# Side-chain preferences of a nanobody designed against RimP

The target was ribosome maturation factor RimP from *Streptococcus pneumoniae* serotype 4, with the sequence: MDAIATIVELVREVVEPVIEAPFELVDIEYGKIGSDMILSIFVDKPEGITLNDTADLTEIISPVLDTIKPDPFPEQYFLEITSPGLERPLKTKDAVAGAVGKYIHVGLYQAIDKQKVFEGTLLAFEEDELTMEYMDKTRKKTVQIPYSLVSKARLAVKL

The starting nanobody (VHH) had the sequence: EVQLVESGGGLVQPGGSLRLSCAASGRTSGLFLMAWYRQAPGKGRELVAGIVGFGSTKYADSVKGRFTISRDNAKNTLYLQMNSLRPEDTAVYYCAASHLLMRGGGTISESLFDYWGQGTLVTVSS

A model of the two together, with the target as the first chain:
């Protein structure tokens, strides 16, 4: 596990318990944007995240990060609590797990049921397998997709 | 979207005082990082003062003891009180803001700020 993945895991351990209903922890990222290190904590709630919500969560989360011992951060960084983008990429297993219940877009290395793209609701992610509900014409269908076949995944907007 | 509008610049004699204001409008909730930058003719833009945490402040060495940054959250306004002004303080002063919260000590890069004002000119001349 690389240093970034270790930091993200430590942050998740202390942050997840303080994010309570109606809020959901969607994802955590730690990396450079320009010359600056940014710790991004993506949160959501059913009615949508407001700027007041992210401001309030920042004040709750910032002191909780100080409880991680020893300090895992090698340098100055900046904390951002924000909503997921409407079509945010889902680049890790944890990101996919956090998208359960969401409308997503999945591209595949190999076709399943003659389709290389599925777009629909992620019903479950268990044992490295996605279960998605999608529309085939007027019928709802379910597909199971091994994570190993996923070439790309992202949040999507249901039209 | 956040809009920042500076005011209070002008011509002042050495040793004088000015107070700059930056009115923030739009989606102003959660602007944890706010700062004043300045740019003298022919020079790069440099940090003057910042509010970087929950009330924590930073100052450039050249202005410590002379300048005071403050904010009024009820008015969504950032202030820079400038005392004992010197000719080298002549610059265009810019207000900047971000929703990011600084963690740890260190410097504040310009790239951190999503929102910038258009600037107000301060001229210190006898």
């Amino acid at each position: 596990m690389d240093a970034i993945a270790t930091i993200v895991e430590l942050v998740r351990e202390v942050v997840e318990p303080v994010i309570e209903a109606p809020f959901e922890l969607v994802d955590i990222e730690y990396g450079k944007i320009g010359s600056d290190m940014i710790l991004s904590i993506f949160v959501d709630k059913p009615e949508g995240i407001t700027l007041n919500d992210t401001a309030d969560l920042t004040e709750i989360i910032s002191p909780v990060l100080d409880t991680i011992k020893p300090d895992p951060f090698p340098e100055q960084y900046f904390l951002e609590i924000t909503s997921p983008g409407l079509e945010r990429p889902l680049k890790t297993k944890d990101a996919v797990a956090g998208a359960v219940g969401k409308y997503i877009h999945v591209g595949l290395y190999q076709a399943i049921d003659k389709q290389k793209v599925f777009e629909g609701t992620l019903l479950a992610f268990e044992e490295d397998e996605l279960t998605m509900e999608y529309m085939d014409k007027t019928r709802k269908k379910t597909v199971q997709i091994p994570y190993s076949l996923v070439s790309k995944a992202r949040l999507a907007v249901k039209l | 979207e956040v809009q920042l509008v500076e005011s209070g610049g002008g011509l002042v004699q050495p040793g004088g005082s000015l107070r700059l204001s930056c009115a923030a409008s739009g989606r102003t909730s959660g602007l944890f990082l706010m700062a004043w930058y300045r740019q003298a003719p022919g020079k790069g833009r440099e940090l003057v003062a910042g509010i970087v945490g929950f009330g924590s402040t930073k100052y450039a060495d050249s202005v410590k003891g002379r300048f005071t940054i403050s904010r009024d959250n009820a008015k969504n306004t950032l202030y820079l009180q400038m005392n004992s002004l010197r000719p080298e303080d002549t610059a265009v002063y810019y207000c900047a803001a971000s929703h990011l919260l600084m963690r740890g000590g260190g410097t504040i890069s310009e790239s951190l700020f999503d929102y910038w004002g258009q600037g107000t000119l301060v001229t210190v001349s006898s």

Residues are numbered sequentially along each chain, not by an antibody scheme. All structures and outcomes described here were predicted by a model rather than measured, and real binding may differ.

The site combined a helical face of the target, running from L51 to D66, with strand residues D36, I38 and Y77 to E80, and the adjoining loop residue Q76. The binder's CDR1 and CDR2 lay against the helical face, while CDR3 paired its backbone with target Y77 and L79. Each variant was made from, and compared with, the parent sequence, meaning the best design up to that point.

## 1. F32->Y and M102->Q

Combining F32->Y in CDR1 with M102->Q in CDR3 left the ranking about the same, and the parent sequence was kept. Binder F32 had rested on target A55, T58 and E59, whereas tyrosine packed on T58 and hydrogen-bonded to the A55 backbone. Binder Q102 stayed against target F78 and replaced packing on Q76 with a hydrogen bond. The substitutions may each have been neutral, or may have offset one another.

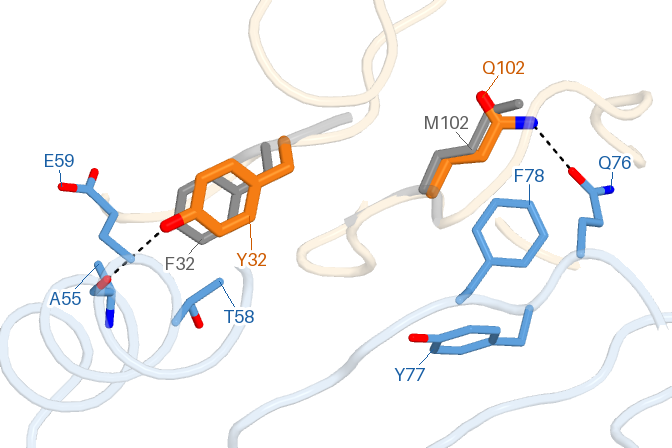
F32->Y and M102->Q, with old side chains in gray, new ones in orange, and target A55, T58, E59, Q76 and F78 in blue. In every panel, a dashed line is a polar contact in that particular model; the text follows the consensus of the predictions, so the two can differ.

## 2. F32->L, T107->K and L112->A

The variant carrying F32->L, T107->K and L112->A ranked far lower and was discarded. It could not be placed reliably on the target, so its contacts were unknown. In the parent sequence, F32 had covered the target helix, while in CDR3 the T107 backbone bonded to target Q76 and L112 lay on target D36 and F78. Shrinking two hydrophobic side chains plausibly removed useful packing, although the lysine could also have contributed.

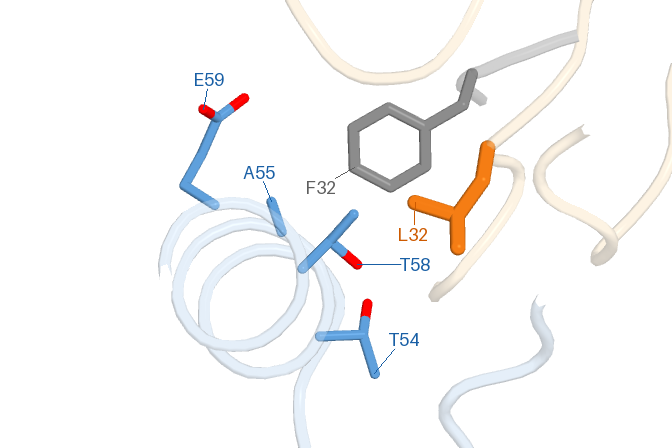
F32->L beside target T54, A55, T58 and E59.

## 3. R27->N, F54->H and R103->H

With R27->N, F54->H and R103->H, one in each CDR, the nanobody was expected to be a slightly weaker binder and was not retained. Binder N27 still touched target L51, and H54 exchanged packing on target E59 and S62 for a hydrogen bond to S62. Binder H103 kept hydrogen bonds to target S62 and Y77, but lacked arginine's salt bridge to D66 and its contact with L65. A shorter, mostly neutral side chain thus seemed able to do part of arginine's work.

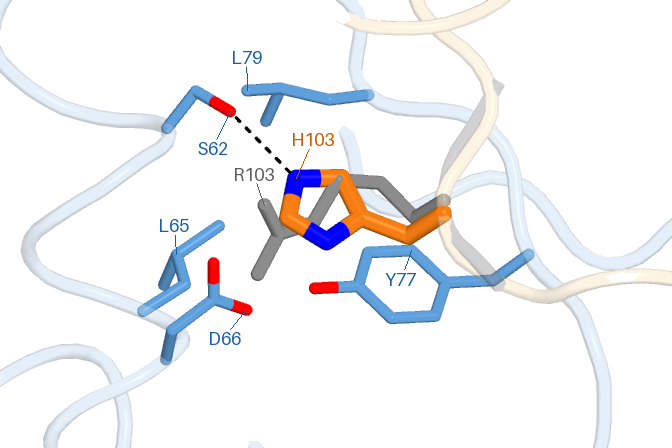
R103->H among target S62, L65, D66, Y77 and L79.

## 4. L101->I, R103->K and T107->G

The CDR3 substitutions L101->I, R103->K and T107->G ranked level with the parent sequence, which stayed in place. Binder I101 kept its backbone bond to target L79 but no longer packed against that residue. K103 preserved the salt bridge to target D66 and the bonding to S62, and G107 still reached target Q76 through its backbone. The survival of these polar interactions may explain the tolerance.

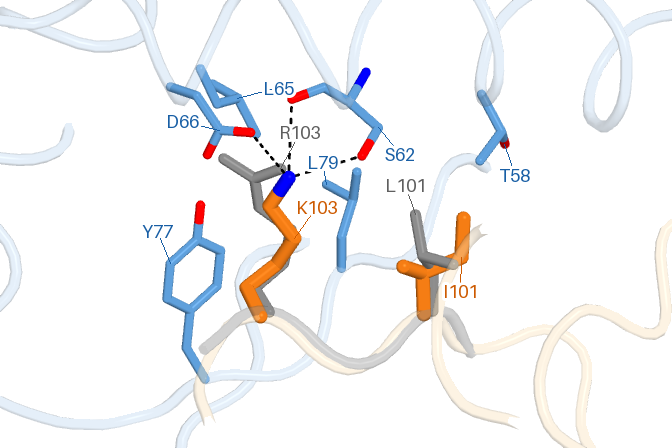
R103->K and L101->I with target T58, S62, D66, Y77 and L79.

## 5. M102->L and G105->K

Introducing M102->L and G105->K into CDR3 lowered the ranking, and neither was kept. Leucine met target Q76 and F78 as methionine had, while K105, like the glycine before it, only grazed Q76. Nearby, binder G106 lost its backbone bond to target Q76, and binder L100 left target I38. Either a branched side chain or the loss of a flexible glycine could have shifted the loop.

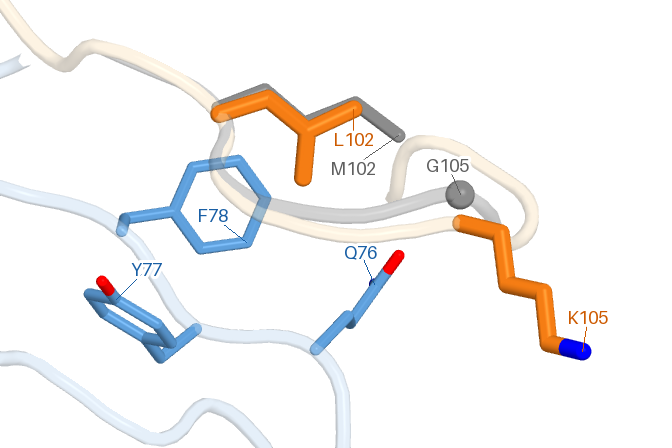
M102->L and G105->K near target Q76, Y77 and F78.

## 6. S29->A and R103->K

The pair S29->A and R103->K was expected to give a stronger binder, and this variant became the parent sequence. In CDR1, A29 remained against target L51 and N52 without serine's hydrogen bond to N52. K103 held on to target S62, D66 and Y77, though it gave up the L65 contact and the side-chain bond to Y77. These contacts did not explain the gain. Lysine had brought no net benefit in variant 4, which hinted at a role for alanine, but neither substitution was tested alone.

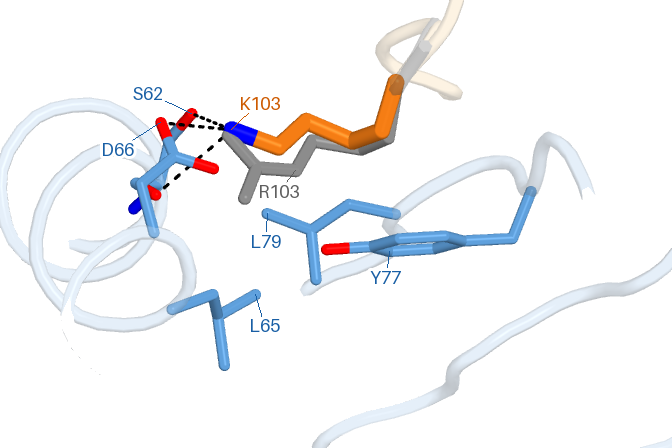
R103->K facing target S62, L65, D66, Y77 and L79.

## 7. F54->L, L101->H and L112->R

Together, F54->L, L101->H and L112->R made no appreciable difference to the ranking and were not adopted. Binder L54 still met target E59, H101 added a hydrogen bond to target S62, and R112 formed a salt bridge with target D36. Meanwhile, binder A29, L33 and H99 lost contact with target N52, F78 and L51, respectively. The new polar bonds may only have repaid those losses and the cost of shedding water.

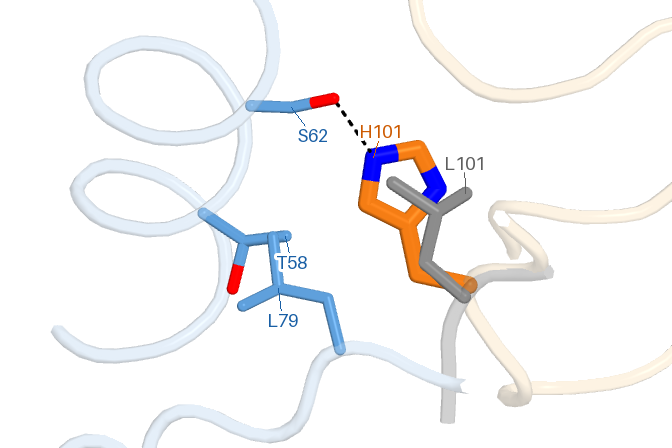
L101->H next to target T58, S62 and L79.

## 8. F32->L and K103->T

A much weaker binder was predicted for F32->L with K103->T, so the parent sequence stood. No dependable binding geometry emerged. Threonine is uncharged and probably too short to reach target D66 as lysine had, while leucine lacks the flat ring that had covered target A55, T58 and E59. Either loss could have been responsible.

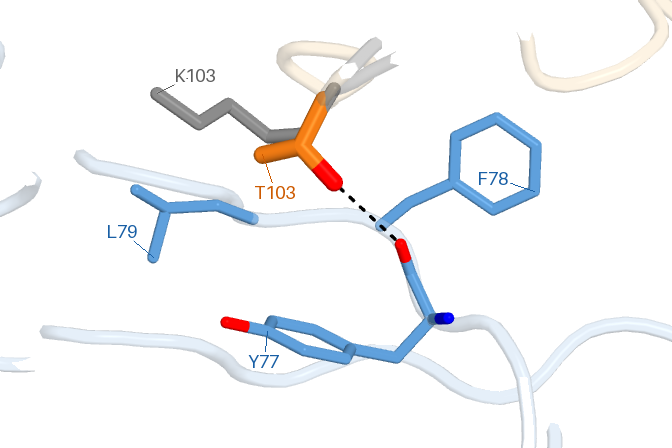
K103->T with target Y77, F78 and L79, the old binder superimposed on the new pose.

## 9. L100->M and K103->R

The variant with L100->M and the reversion K103->R ranked lower and was set aside. In CDR3, M100 touched the same target residues as leucine had: I38, F78 and E80. R103 recovered its contact with target L65 and its side-chain bond to Y77. Nothing in these contacts accounted for the decline, a reminder that added interactions need not improve a design.

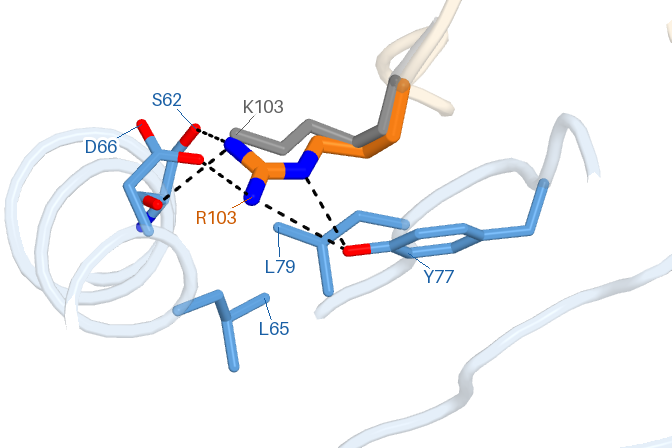
K103->R alongside target S62, L65, D66, Y77 and L79.

## 10. A29->Q and L101->D

The ranking fell sharply with A29->Q and L101->D, and both were dropped. The model settled on no trustworthy complex. Binder L101 had packed on target T58 and L79 where the two backbones paired, so aspartate would probably have buried a charge on an already acidic surface. Glutamine may also have crowded target L51 and N52, where alanine had fitted.

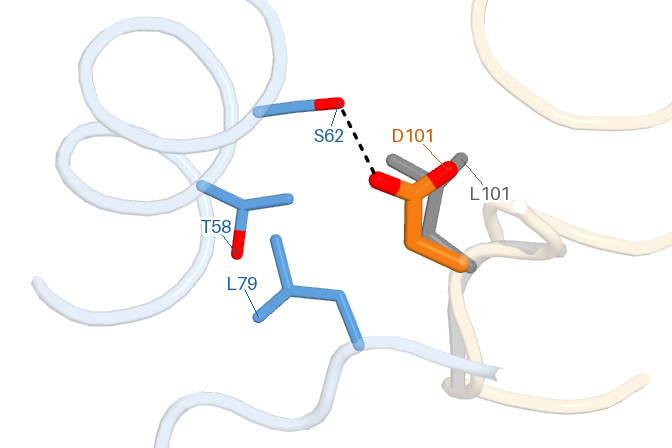
L101->D with target T58, S62 and L79.

## 11. S109->N and L112->M

Making S109->N and L112->M in CDR3 was expected to weaken binding, and the parent sequence was retained. Binder S109 had hydrogen-bonded to target D36, which asparagine scarcely reached. M112 stayed on target F78 but also lost D36, and binder L33 and L100 came away from target F78 and I38, respectively. A looser hold on the strands was a likely cause.

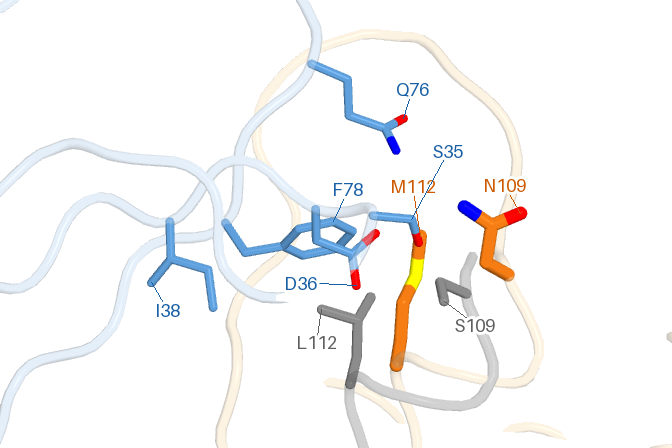
L112->M and S109->N near target S35, D36, I38, Q76 and F78.

## 12. L100->M and K103->L

Pairing L100->M with K103->L gave a far lower ranking, and the variant was rejected. Its position on the target was uncertain. Variant 9 had carried the same methionine with arginine at 103 and had kept a defined interface, so the additional damage pointed to L103. Leucine's side chain can supply neither a salt bridge to target D66 nor a hydrogen bond to S62.

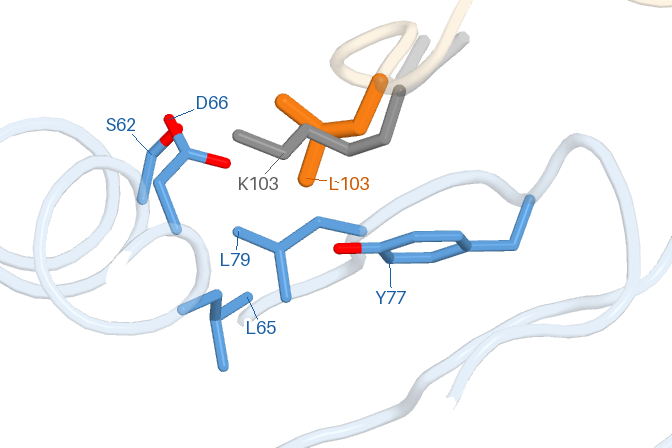
K103->L among target S62, L65, D66, Y77 and L79.

## 13. F32->L and S109->Y

With F32->L and S109->Y, the nanobody was expected to be a much weaker binder and was not carried forward. Its contacts could not be assigned with confidence. Every variant containing L32 had now fared this way, suggesting that the target helix favored an aromatic ring there. Leucine was never introduced alone, however, and a bulky tyrosine could have disrupted the bond between binder position 109 and target D36.

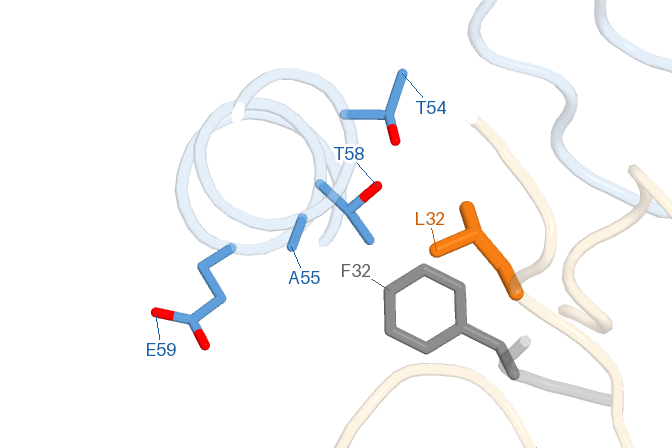
F32->L shown with target T54, A55, T58 and E59.

## 14. M102->L and K103->V

The combination of M102->L and K103->V ranked far below the parent sequence, which was kept. No reliable arrangement of the complex was found. Binder M102 had lain on target F78, while K103 had engaged target S62, D66 and Y77. Valine, like threonine and leucine, offers no long polar side chain, which was the likelier problem, although L102 may have added to it.

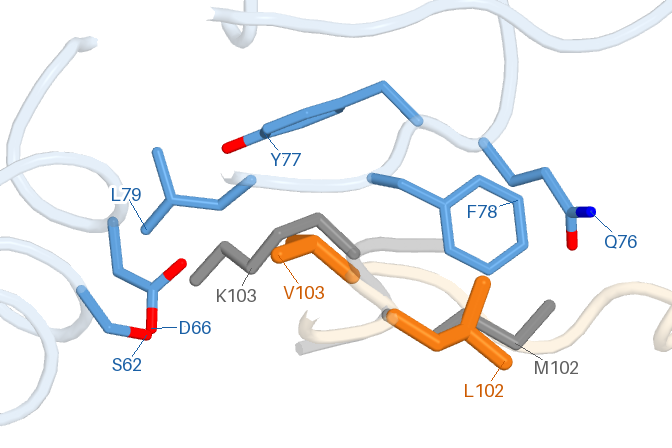
K103->V and M102->L with target S62, D66, Q76, Y77 and F78.

## 15. A29->F, M102->L and K103->R

Predicted binding was much weaker for A29->F, M102->L and K103->R, and none was retained. Binder L102 kept target F78, and R103 kept the salt bridge to target D66. F29 extended beyond target L51 and N52 onto A55, while binder F32 lost both A55 and E59. The new ring may therefore have displaced F32, though the other substitutions had each appeared in lower-ranked variants too.

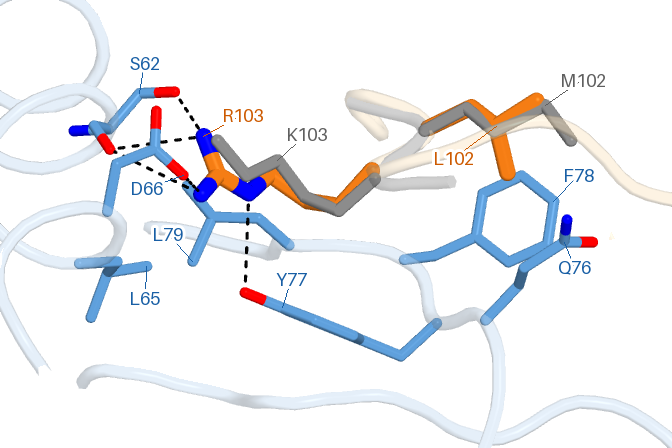
K103->R and M102->L beside target S62, L65, D66, Q76, Y77 and F78.

## 16. M34->Q, H99->R and M102->Q

The variant bearing M34->Q, H99->R and M102->Q ranked higher and became the parent sequence. Position 34 in CDR1 made no persistent target contact before or after, and R99 in CDR3 lay on target L51 as histidine had. Q102 added a hydrogen bond to target Q76 while remaining on F78. That bond was a plausible benefit, as was extra positive charge near an acidic site. However, Q102 had given no net gain in variant 1, and the credit could not be divided.

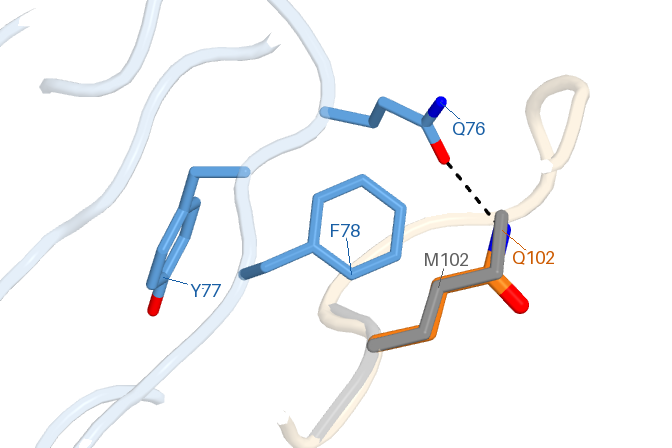
M102->Q against target Q76, Y77 and F78.

## 17. T107->P and I108->V

A slightly stronger binder was expected from T107->P and I108->V, and both CDR3 substitutions entered the parent sequence. P107 preserved the backbone bond to target Q76, and V108 brushed target F78, whereas isoleucine had made no lasting contact. With so little altered at the interface, proline may have helped by stiffening the loop, but its effect was not separated from that of valine.

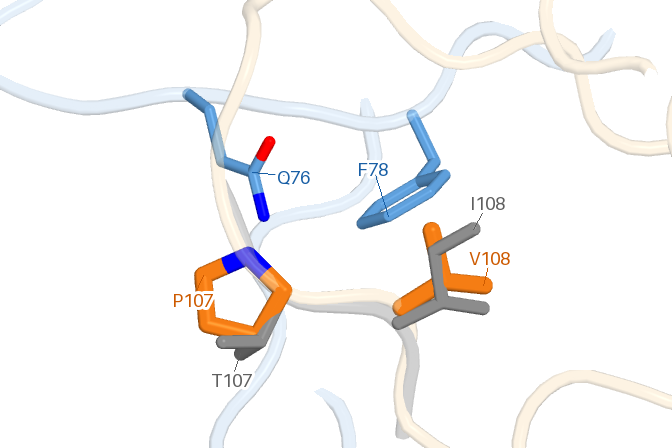
T107->P and I108->V near target Q76 and F78.

## 18. R27->V and R99->W

The substitutions R27->V and R99->W ranked lower, leaving the parent sequence unchanged. Both new side chains packed on target L51, as the arginines had. Binder A29 lost target L51 and N52, although binder T28 gained a hydrogen bond to N52 and L33 regained target F78. A rearranged CDR1 or the removal of positive charge could have outweighed the added hydrophobic character.

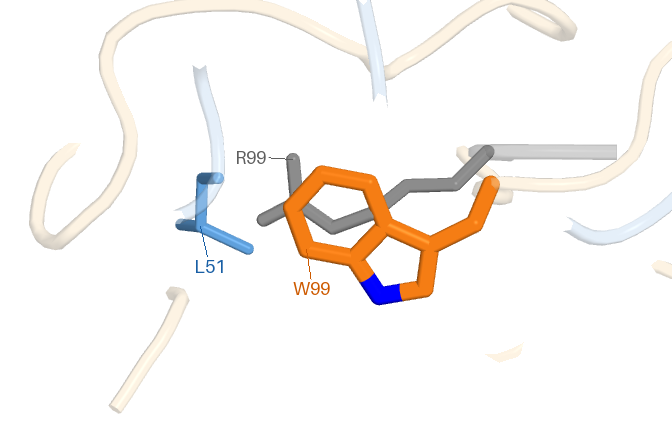
R99->W beside target L51.

## The final design and what the site favored

The best design overall was variant 17, with the sequence: EVQLVESGGGLVQPGGSLRLSCAASGRTAGLFLQAWYRQAPGKGRELVAGIVGFGSTKYADSVKGRFTISRDNAKNTLYLQMNSLRPEDTAVYYCAASRLLQKGGGPVSESLFDYWGQGTLVTVSS

It carried S29->A, M34->Q, H99->R, M102->Q, R103->K, T107->P and I108->V. It ranked far higher than the starting nanobody, and its interface was predicted with confidence.

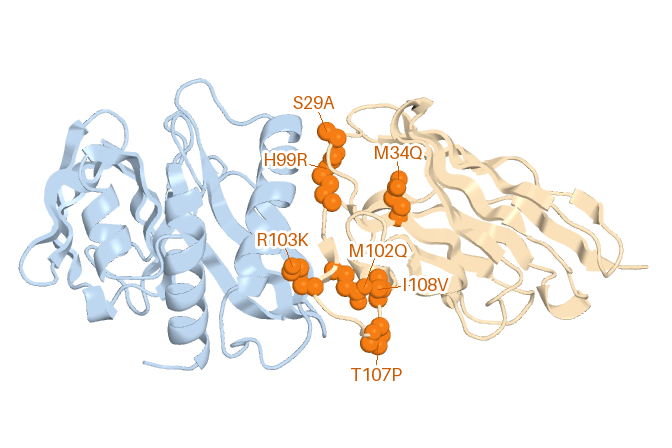
The whole final complex, with the target in pale blue, the binder in pale orange and the side chains that differ from the start as orange spheres.

The predictions favored a CDR3 whose backbone, at positions 101 and 103, paired with target L79 and Y77. Position 103 was best served by a long, positively charged side chain reaching target S62 and D66. Lysine was retained, arginine made similar contacts, and histidine appeared to be a partial substitute. Around it, the preferred design placed leucines at 100, 101 and 112 against the target strands, glutamine at 102 toward target Q76, and serine at 109 toward target D36. Position 101 also tolerated isoleucine or histidine, and position 107, which bonded through its backbone, accepted glycine or proline. On the helical face, the predictions favored an aromatic residue at binder position 32, a small one at 29, and arginines at 27 and 99 beside target L51, while position 54 seemed more permissive.

The predictions disfavored variants with threonine, valine or leucine at 103, leucine at 32 or 102, methionine at 100, aspartate at 101, or larger residues at 29 and 109. Because every variant combined substitutions, these preferences were best supported where a pattern recurred, as at positions 32 and 103.